Interviewer: What surface of the target does this binder cover?

Designer: It covers a patch of strands and neighbouring loops on a peptidase inhibitor family I36 protein from Actinomadura. The binder is a helical minibinder of 87 residues. All the structures and binding effects here come from computation, with nothing measured.

Interviewer: The target sequence is: MTATMGAAPPVGAPSAPATFPSVPAKYYGNADDIPKCRPGHVCATVAYGGKYRVFDFYRYGTYGLSDWHGRGKVVNEQAGGAAARVDDRSGAETACVAAGTALTDVNWDRAGRIRLTTARC

The starting binder is: MSERLREQARVMFSAMDENARPPKGNREEVRREKRELLEAGRKSLREFVEALEEDGPSVEGASEEDLREFKRLLEERFRRFEAAVAA

Predicted structure:
Amino acid sequence: MTATMGAAPPVGAPSAPATFPSVPAKYYGNADDIPKCRPGHVCATVAYGGKYRVFDFYRYGTYGLSDWHGRGKVVNEQAGGAAARVDDRSGAETACVAAGTALTDVNWDRAGRIRLTTARC
Amino acid sequence: MSERLREQARVMFSAMDENARPPKGNREEVRREKRELLEAGRKSLREFVEALEEDGPSVEGASEEDLREFKRLLEERFRRFEAAVAA
Repeated sequence: MTATMGAAPPVGAPSAPATFPSVPAKYYGNADDIPKCRPGHVCATVAYGGKYRVFDFYRYGTYGLSDWHGRGKVVNEQAGGAAARVDDRSGAETACVAAGTALTDVNWDRAGRIRLTTARC
Repeated sequence: MSERLREQARVMFSAMDENARPPKGNREEVRREKRELLEAGRKSLREFVEALEEDGPSVEGASEEDLREFKRLLEERFRRFEAAVAA
């Protein structure tokens, strides 16, 4: 008897989620192992390959998202009211995460950008 | 080039355009910001291309020819981005 994992058929899954420009990122196999977002940073979590990839943004600017899919989180630990904004692929803002807050159910399927801005939500 | 790859390229190119805008600061801050941006951008391009080569044809549903063309467009566009940041 073969013990087969109940693997879903390959669905043309894209390459691993990435950003332009690059930011530090790490994989975690268990959500409970994801460390607290650092003060002054924005941390975004995206599922990939049965793990979570957590991206660590620490400079104001615009970050293009490549191959982000599924549900995840944005945690905004920035100071001074600085916002973390999620835009769809047309460039329209779909979420604004205020400093000191988090958005725990972000749909990455149509997301195109994350922006770290000094302007408040 | 497949429709999916075209959309990915569009997202990347838009991010390049947004990041090519001049940074604020004194001369040293501007020089440092440009250097760091180019380093982070080169890393992004390298990682993206490597991921595509590893999984591209079987994952994206794109032909090997489509992937080569996509890589060429990315590299060409990135050279323009480098020039814009350096100016």

How do they meet?

Designer: The binder's first helix lies along the target's Thr62 and Gly64, with salt bridges to Arg89 and Arg113. Its second helix runs past target residues Thr19 to Ser22 and pairs glutamates with Arg59. The target's Phe20 sits against the binder's Met12, Met16, Ser44, Phe78 and Phe81.

Interviewer: What happens with arginine 4 to phenylalanine in the binder's first helix?

Designer: That mutant ranks far worse than the start. Arg4 only grazes the target's Asp67, but with phenylalanine there is no reliable predicted pose. An aromatic ring may be a poor substitute for a positive charge beside that acid.

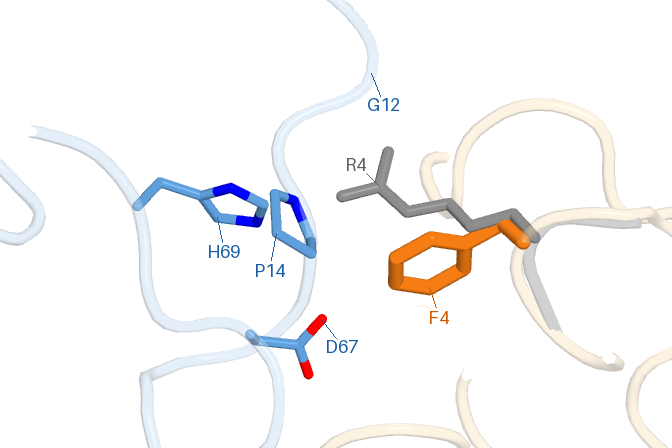
Arginine 4 to phenylalanine, overlaid on the earlier pose near target Gly12, Pro14, Asp67 and His69, with the old side chain gray, the new one orange and target residues blue. Throughout, dashed lines are the polar contacts of just the one model drawn; the text goes by what most predictions agree on, which may be fewer bonds.

Interviewer: And aspartate 55 to glutamine, in the second helix?

Designer: It ranks better and becomes the current lead. Asp55 has no consistent contact with the target, whereas Gln55 hydrogen-bonds to the target's Ser15. The longer, neutral side chain probably helps by reaching that loop.

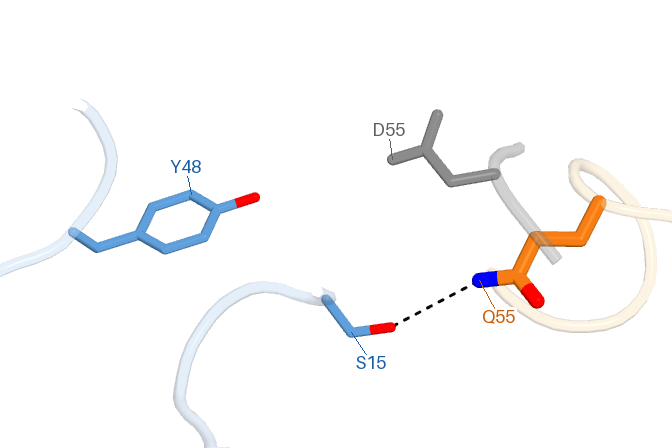
Aspartate 55 to glutamine, with target Ser15 and Tyr48.

Interviewer: How about glutamate 47 to arginine, on the same helix?

Designer: This ranks far worse than the current lead. Glu47 just brushes the target's Ser22, and the mutant cannot be placed with confidence. Reversing the charge may matter, but so faint a contact explains little.

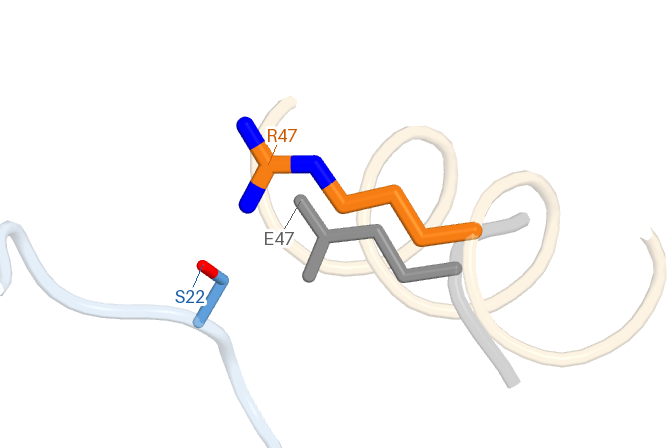
Glutamate 47 to arginine, overlaid on the earlier pose beside target Ser22.

Interviewer: What does arginine 4 to alanine do?

Designer: The mutant ranks worse. In the current lead, Arg4 hydrogen-bonds to the target's Ser15, and alanine makes no lasting contact. Taken with the phenylalanine result, this suggests that the position benefits from a long, polar side chain.

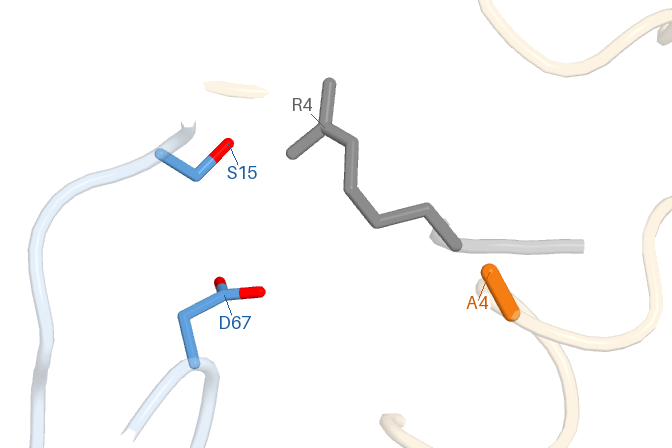
Arginine 4 to alanine, with target Ser15 and Asp67.

Interviewer: Suppose we change glutamate 33 to tyrosine, in the second helix.

Designer: The result ranks far worse. Glu33 forms a salt bridge with the target's Arg59, and the tyrosine mutant has no dependable pose. Tyrosine cannot supply the negative charge, which may be what anchors this end of the helix.

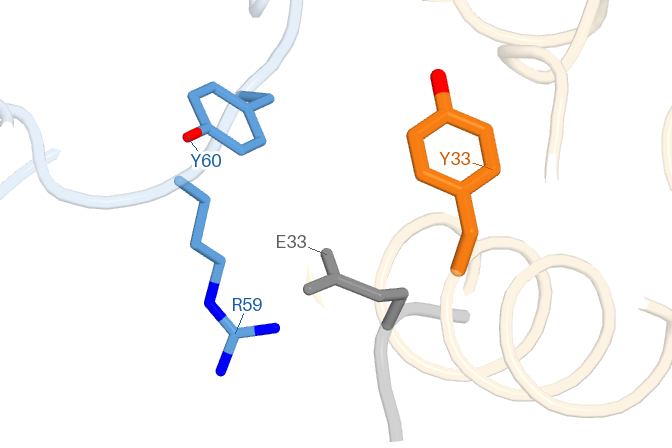
Glutamate 33 to tyrosine, with target Arg59 and Tyr60.

Interviewer: Where does valine 11 to isoleucine, in the first helix, come out?

Designer: It ranks far better and takes over as the current lead. Val11 rests against the target's Gly64 and Leu65, while Ile11 lies on Gly64 and Gly112. Glycines have no side chain, so the extra carbon plausibly fills space over their backbone. Further along, the binder's Ser14 gains a hydrogen bond to the target's Arg113, and its Asn19 settles against Thr62.

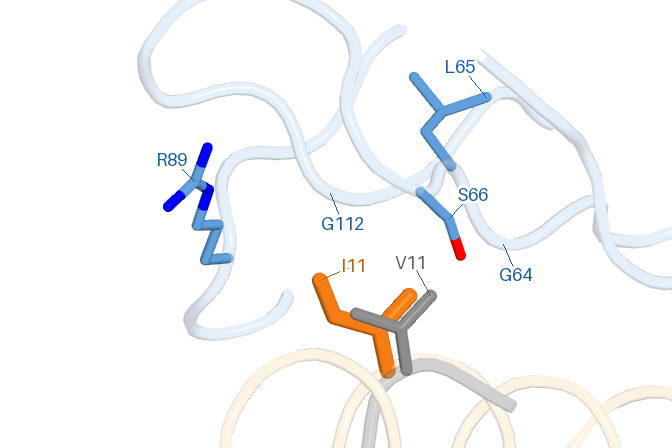
Valine 11 to isoleucine, with target Gly64, Leu65, Ser66, Arg89 and Gly112.

Interviewer: What about serine 44 to glycine, in the second helix?

Designer: That ranks better, so the current lead now carries it too. Ser44 hydrogen-bonds to the backbone of the target's Thr19 and Ser22 and presses on Phe20 and Pro21. Gly44 only skims that stretch, and the binder's Leu37 also loses contact with Pro21.

Meanwhile, the binder's Ala15 comes to rest on the target's Thr62, and its Gln8 trades a hydrogen bond with Asp67 for one with the backbone of Leu65. My inference is that removing the side chain lets the binder seat differently, to the benefit of its first helix.

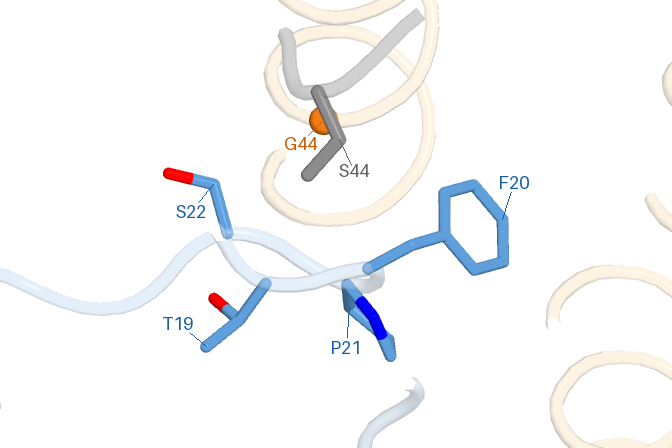
Serine 44 to glycine, with target Thr19, Phe20, Pro21 and Ser22.

Interviewer: And its neighbour, leucine 45 to arginine?

Designer: Far worse is how that one ranks. Either side chain has only glancing contact with the target's Phe20, but the surroundings shift. The binder's Asn19 and Leu37 pick up Pro21 and its Phe81 picks up Phe20, while its Gln8 loses Leu65 and Ser66 and its Ala15 loses Thr62. A charge near the hydrophobic cluster may disturb how the helices sit.

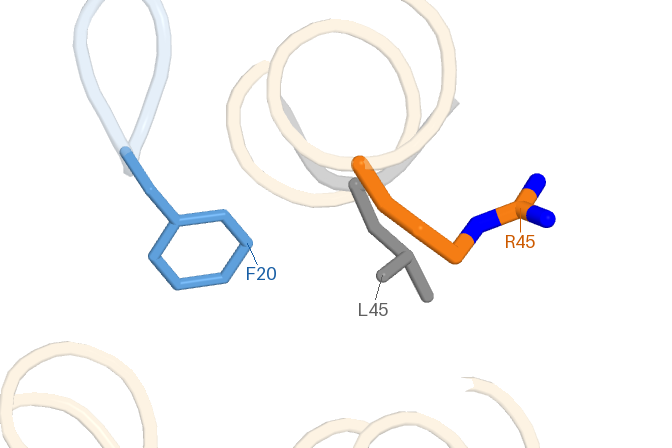
Leucine 45 to arginine, with target Phe20.

Interviewer: Does alanine 51 to glycine, further down that helix, change anything?

Designer: It ranks about the same, and the current lead keeps alanine. Neither residue engages the target steadily, so there is little at the interface to gain or lose.

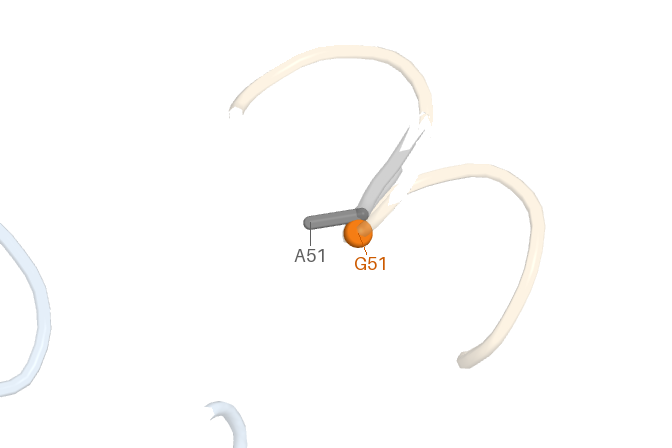
Alanine 51 to glycine, with no target residue near enough to show.

Interviewer: In the first helix, how does glutamine 8 to lysine fare?

Designer: It ranks worse. Gln8 hydrogen-bonds to the backbone of the target's Leu65 and leans on Ser66, whereas Lys8 forms a salt bridge with Asp67. The binder's Asn19 gains contact with Pro21, but its Ile11 loses Arg89 and Gly112, and its Ala15 loses Thr62. The new charge pair apparently fails to make up for the looser fit along the helix.

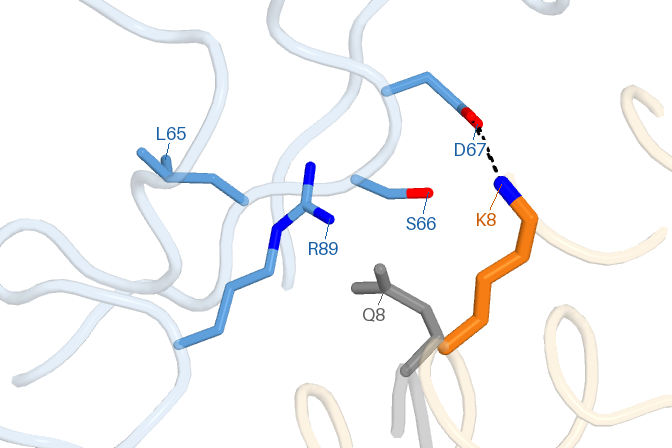
Glutamine 8 to lysine, with target Leu65, Ser66, Asp67 and Arg89.

Interviewer: What comes of glutamate 36 to asparagine, in the second helix?

Designer: The ranking is essentially unchanged, and the replacement is not kept. Asn36 still lies against the target's Arg59 but lacks the glutamate's salt bridge, and the binder's Gln8 loses its bond to Leu65. Perhaps Glu33 is enough to satisfy that arginine.

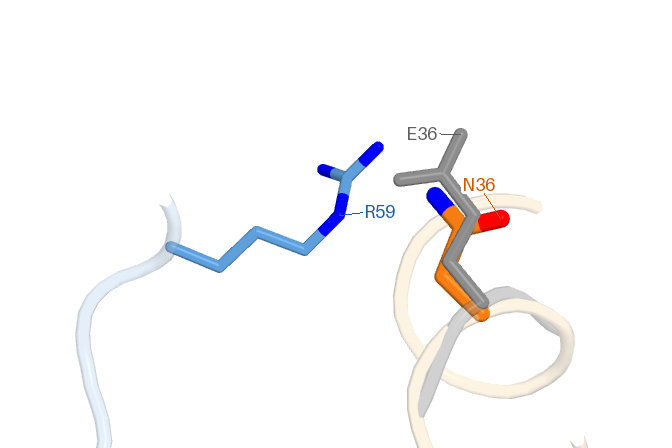
Glutamate 36 to asparagine, with target Arg59.

Interviewer: And glutamate 7 to isoleucine, in the first helix?

Designer: This mutant ranks level with the current lead, which stays as it is. Glu7 both lies against the target's Arg89 and pairs with its charge, while Ile7 keeps only the packing. Covering the arginine seems to be sufficient here.

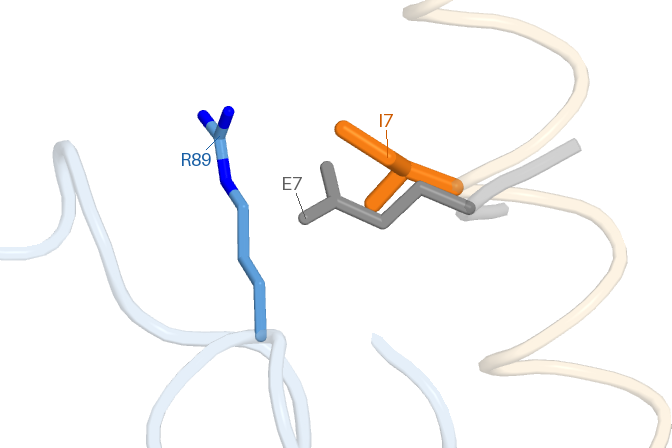
Glutamate 7 to isoleucine, with target Arg89.

Interviewer: What is the effect of asparagine 19 to lysine, on the same helix?

Designer: It ranks far worse. Asn19 nestles against the target's Thr62 and hydrogen-bonds to its backbone, and with lysine the prediction finds no convincing pose. A short amide suits a close backbone contact, which a long, charged side chain probably cannot reproduce.

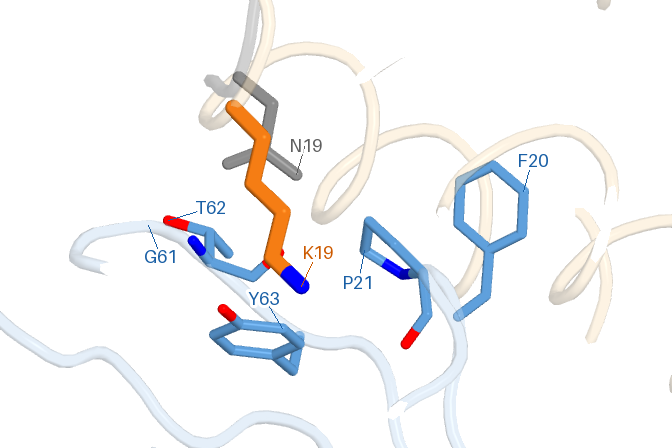
Asparagine 19 to lysine, overlaid on the earlier pose near target Phe20, Pro21, Gly61, Thr62 and Tyr63.

Interviewer: How does arginine 10 to threonine compare?

Designer: There is no real change in rank, so arginine stays. This position in the first helix makes no persistent target contact with either side chain.

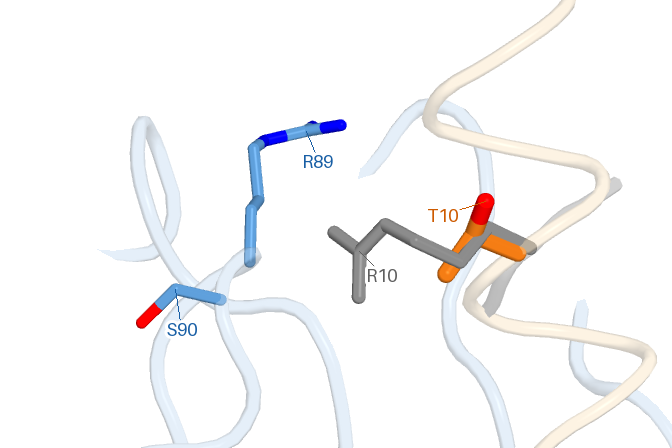
Arginine 10 to threonine, with target Arg89 and Ser90.

Interviewer: What about glutamate 47 to arginine, now that Ile11 and Gly44 are present?

Designer: Again it ranks far worse. Glu47 still only grazes the target's Ser22, and arginine again leaves the pose uncertain. The penalty holds in both backgrounds, though the contacts do not reveal why.

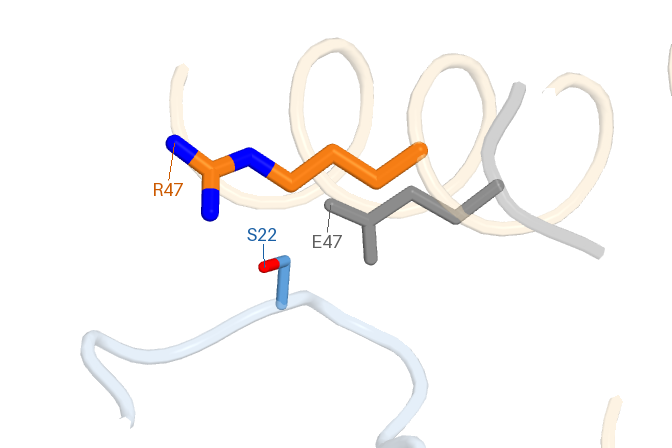
Glutamate 47 to arginine, with target Ser22.

Interviewer: And lysine 43 to histidine, in the second helix?

Designer: It ranks on a par with the current lead and is not carried forward. Both side chains rest on the target's Ser22. The binder's Ala40 gains a backbone hydrogen bond to that serine, with no evident benefit.

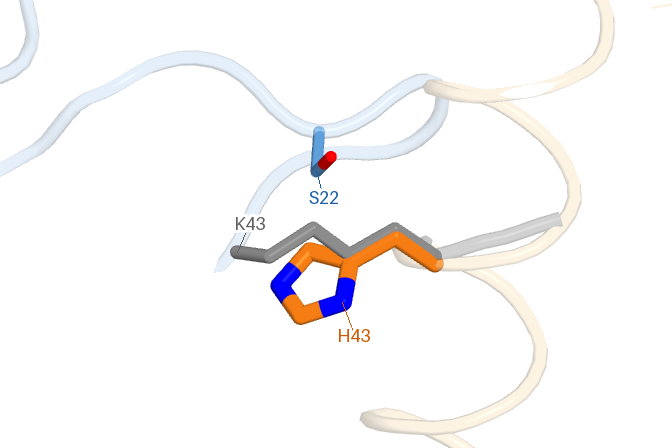
Lysine 43 to histidine, with target Ser22.

Interviewer: Which design is best overall?

Designer: The one combining valine 11 to isoleucine, serine 44 to glycine and aspartate 55 to glutamine. It ranks far better than the start, and its interface is predicted with confidence.

Its sequence is: MSERLREQARIMFSAMDENARPPKGNREEVRREKRELLEAGRKGLREFVEALEEQGPSVEGASEEDLREFKRLLEERFRRFEAAVAA

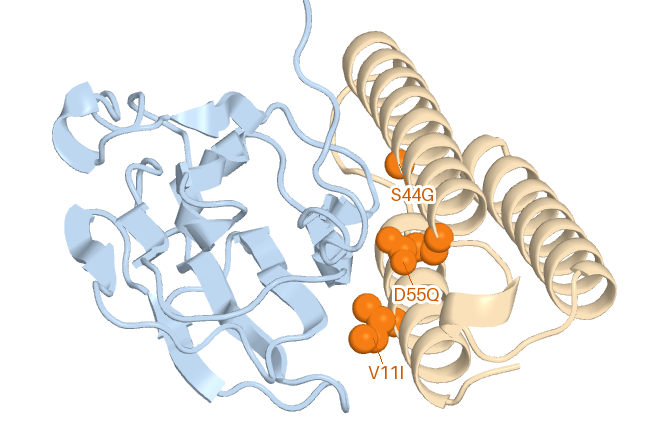
The whole final complex, with the target pale blue, the binder pale orange and the side chains that differ from the start as orange spheres.

Interviewer: So what does this target want from a binder?

Designer: The predictions favor a first helix fitted closely to the target's strands. That means isoleucine at binder position 11 over Gly64 and Gly112, and neutral amides at 8 and 19 for the backbone of Leu65 and Thr62. They also favor arginine at 4, which pairs with the target's Asp67 in the final design, glutamate at 33 for Arg59, glycine at 44, and glutamine at 55 to reach Ser15. The binder's Met12, Met16 and Phe78 provide hydrophobic cover for Phe20, though no mutant tests them.

Binder positions 7, 10, 36, 43 and 51 tolerate the replacements tried. The predictions argue against lysine at 8 or 19, arginine at 45 or 47, phenylalanine or alanine at 4, and tyrosine at 33. On this surface, they tend to favor a close fit and hydrogen bonds to the target's strand backbone over added positive charge.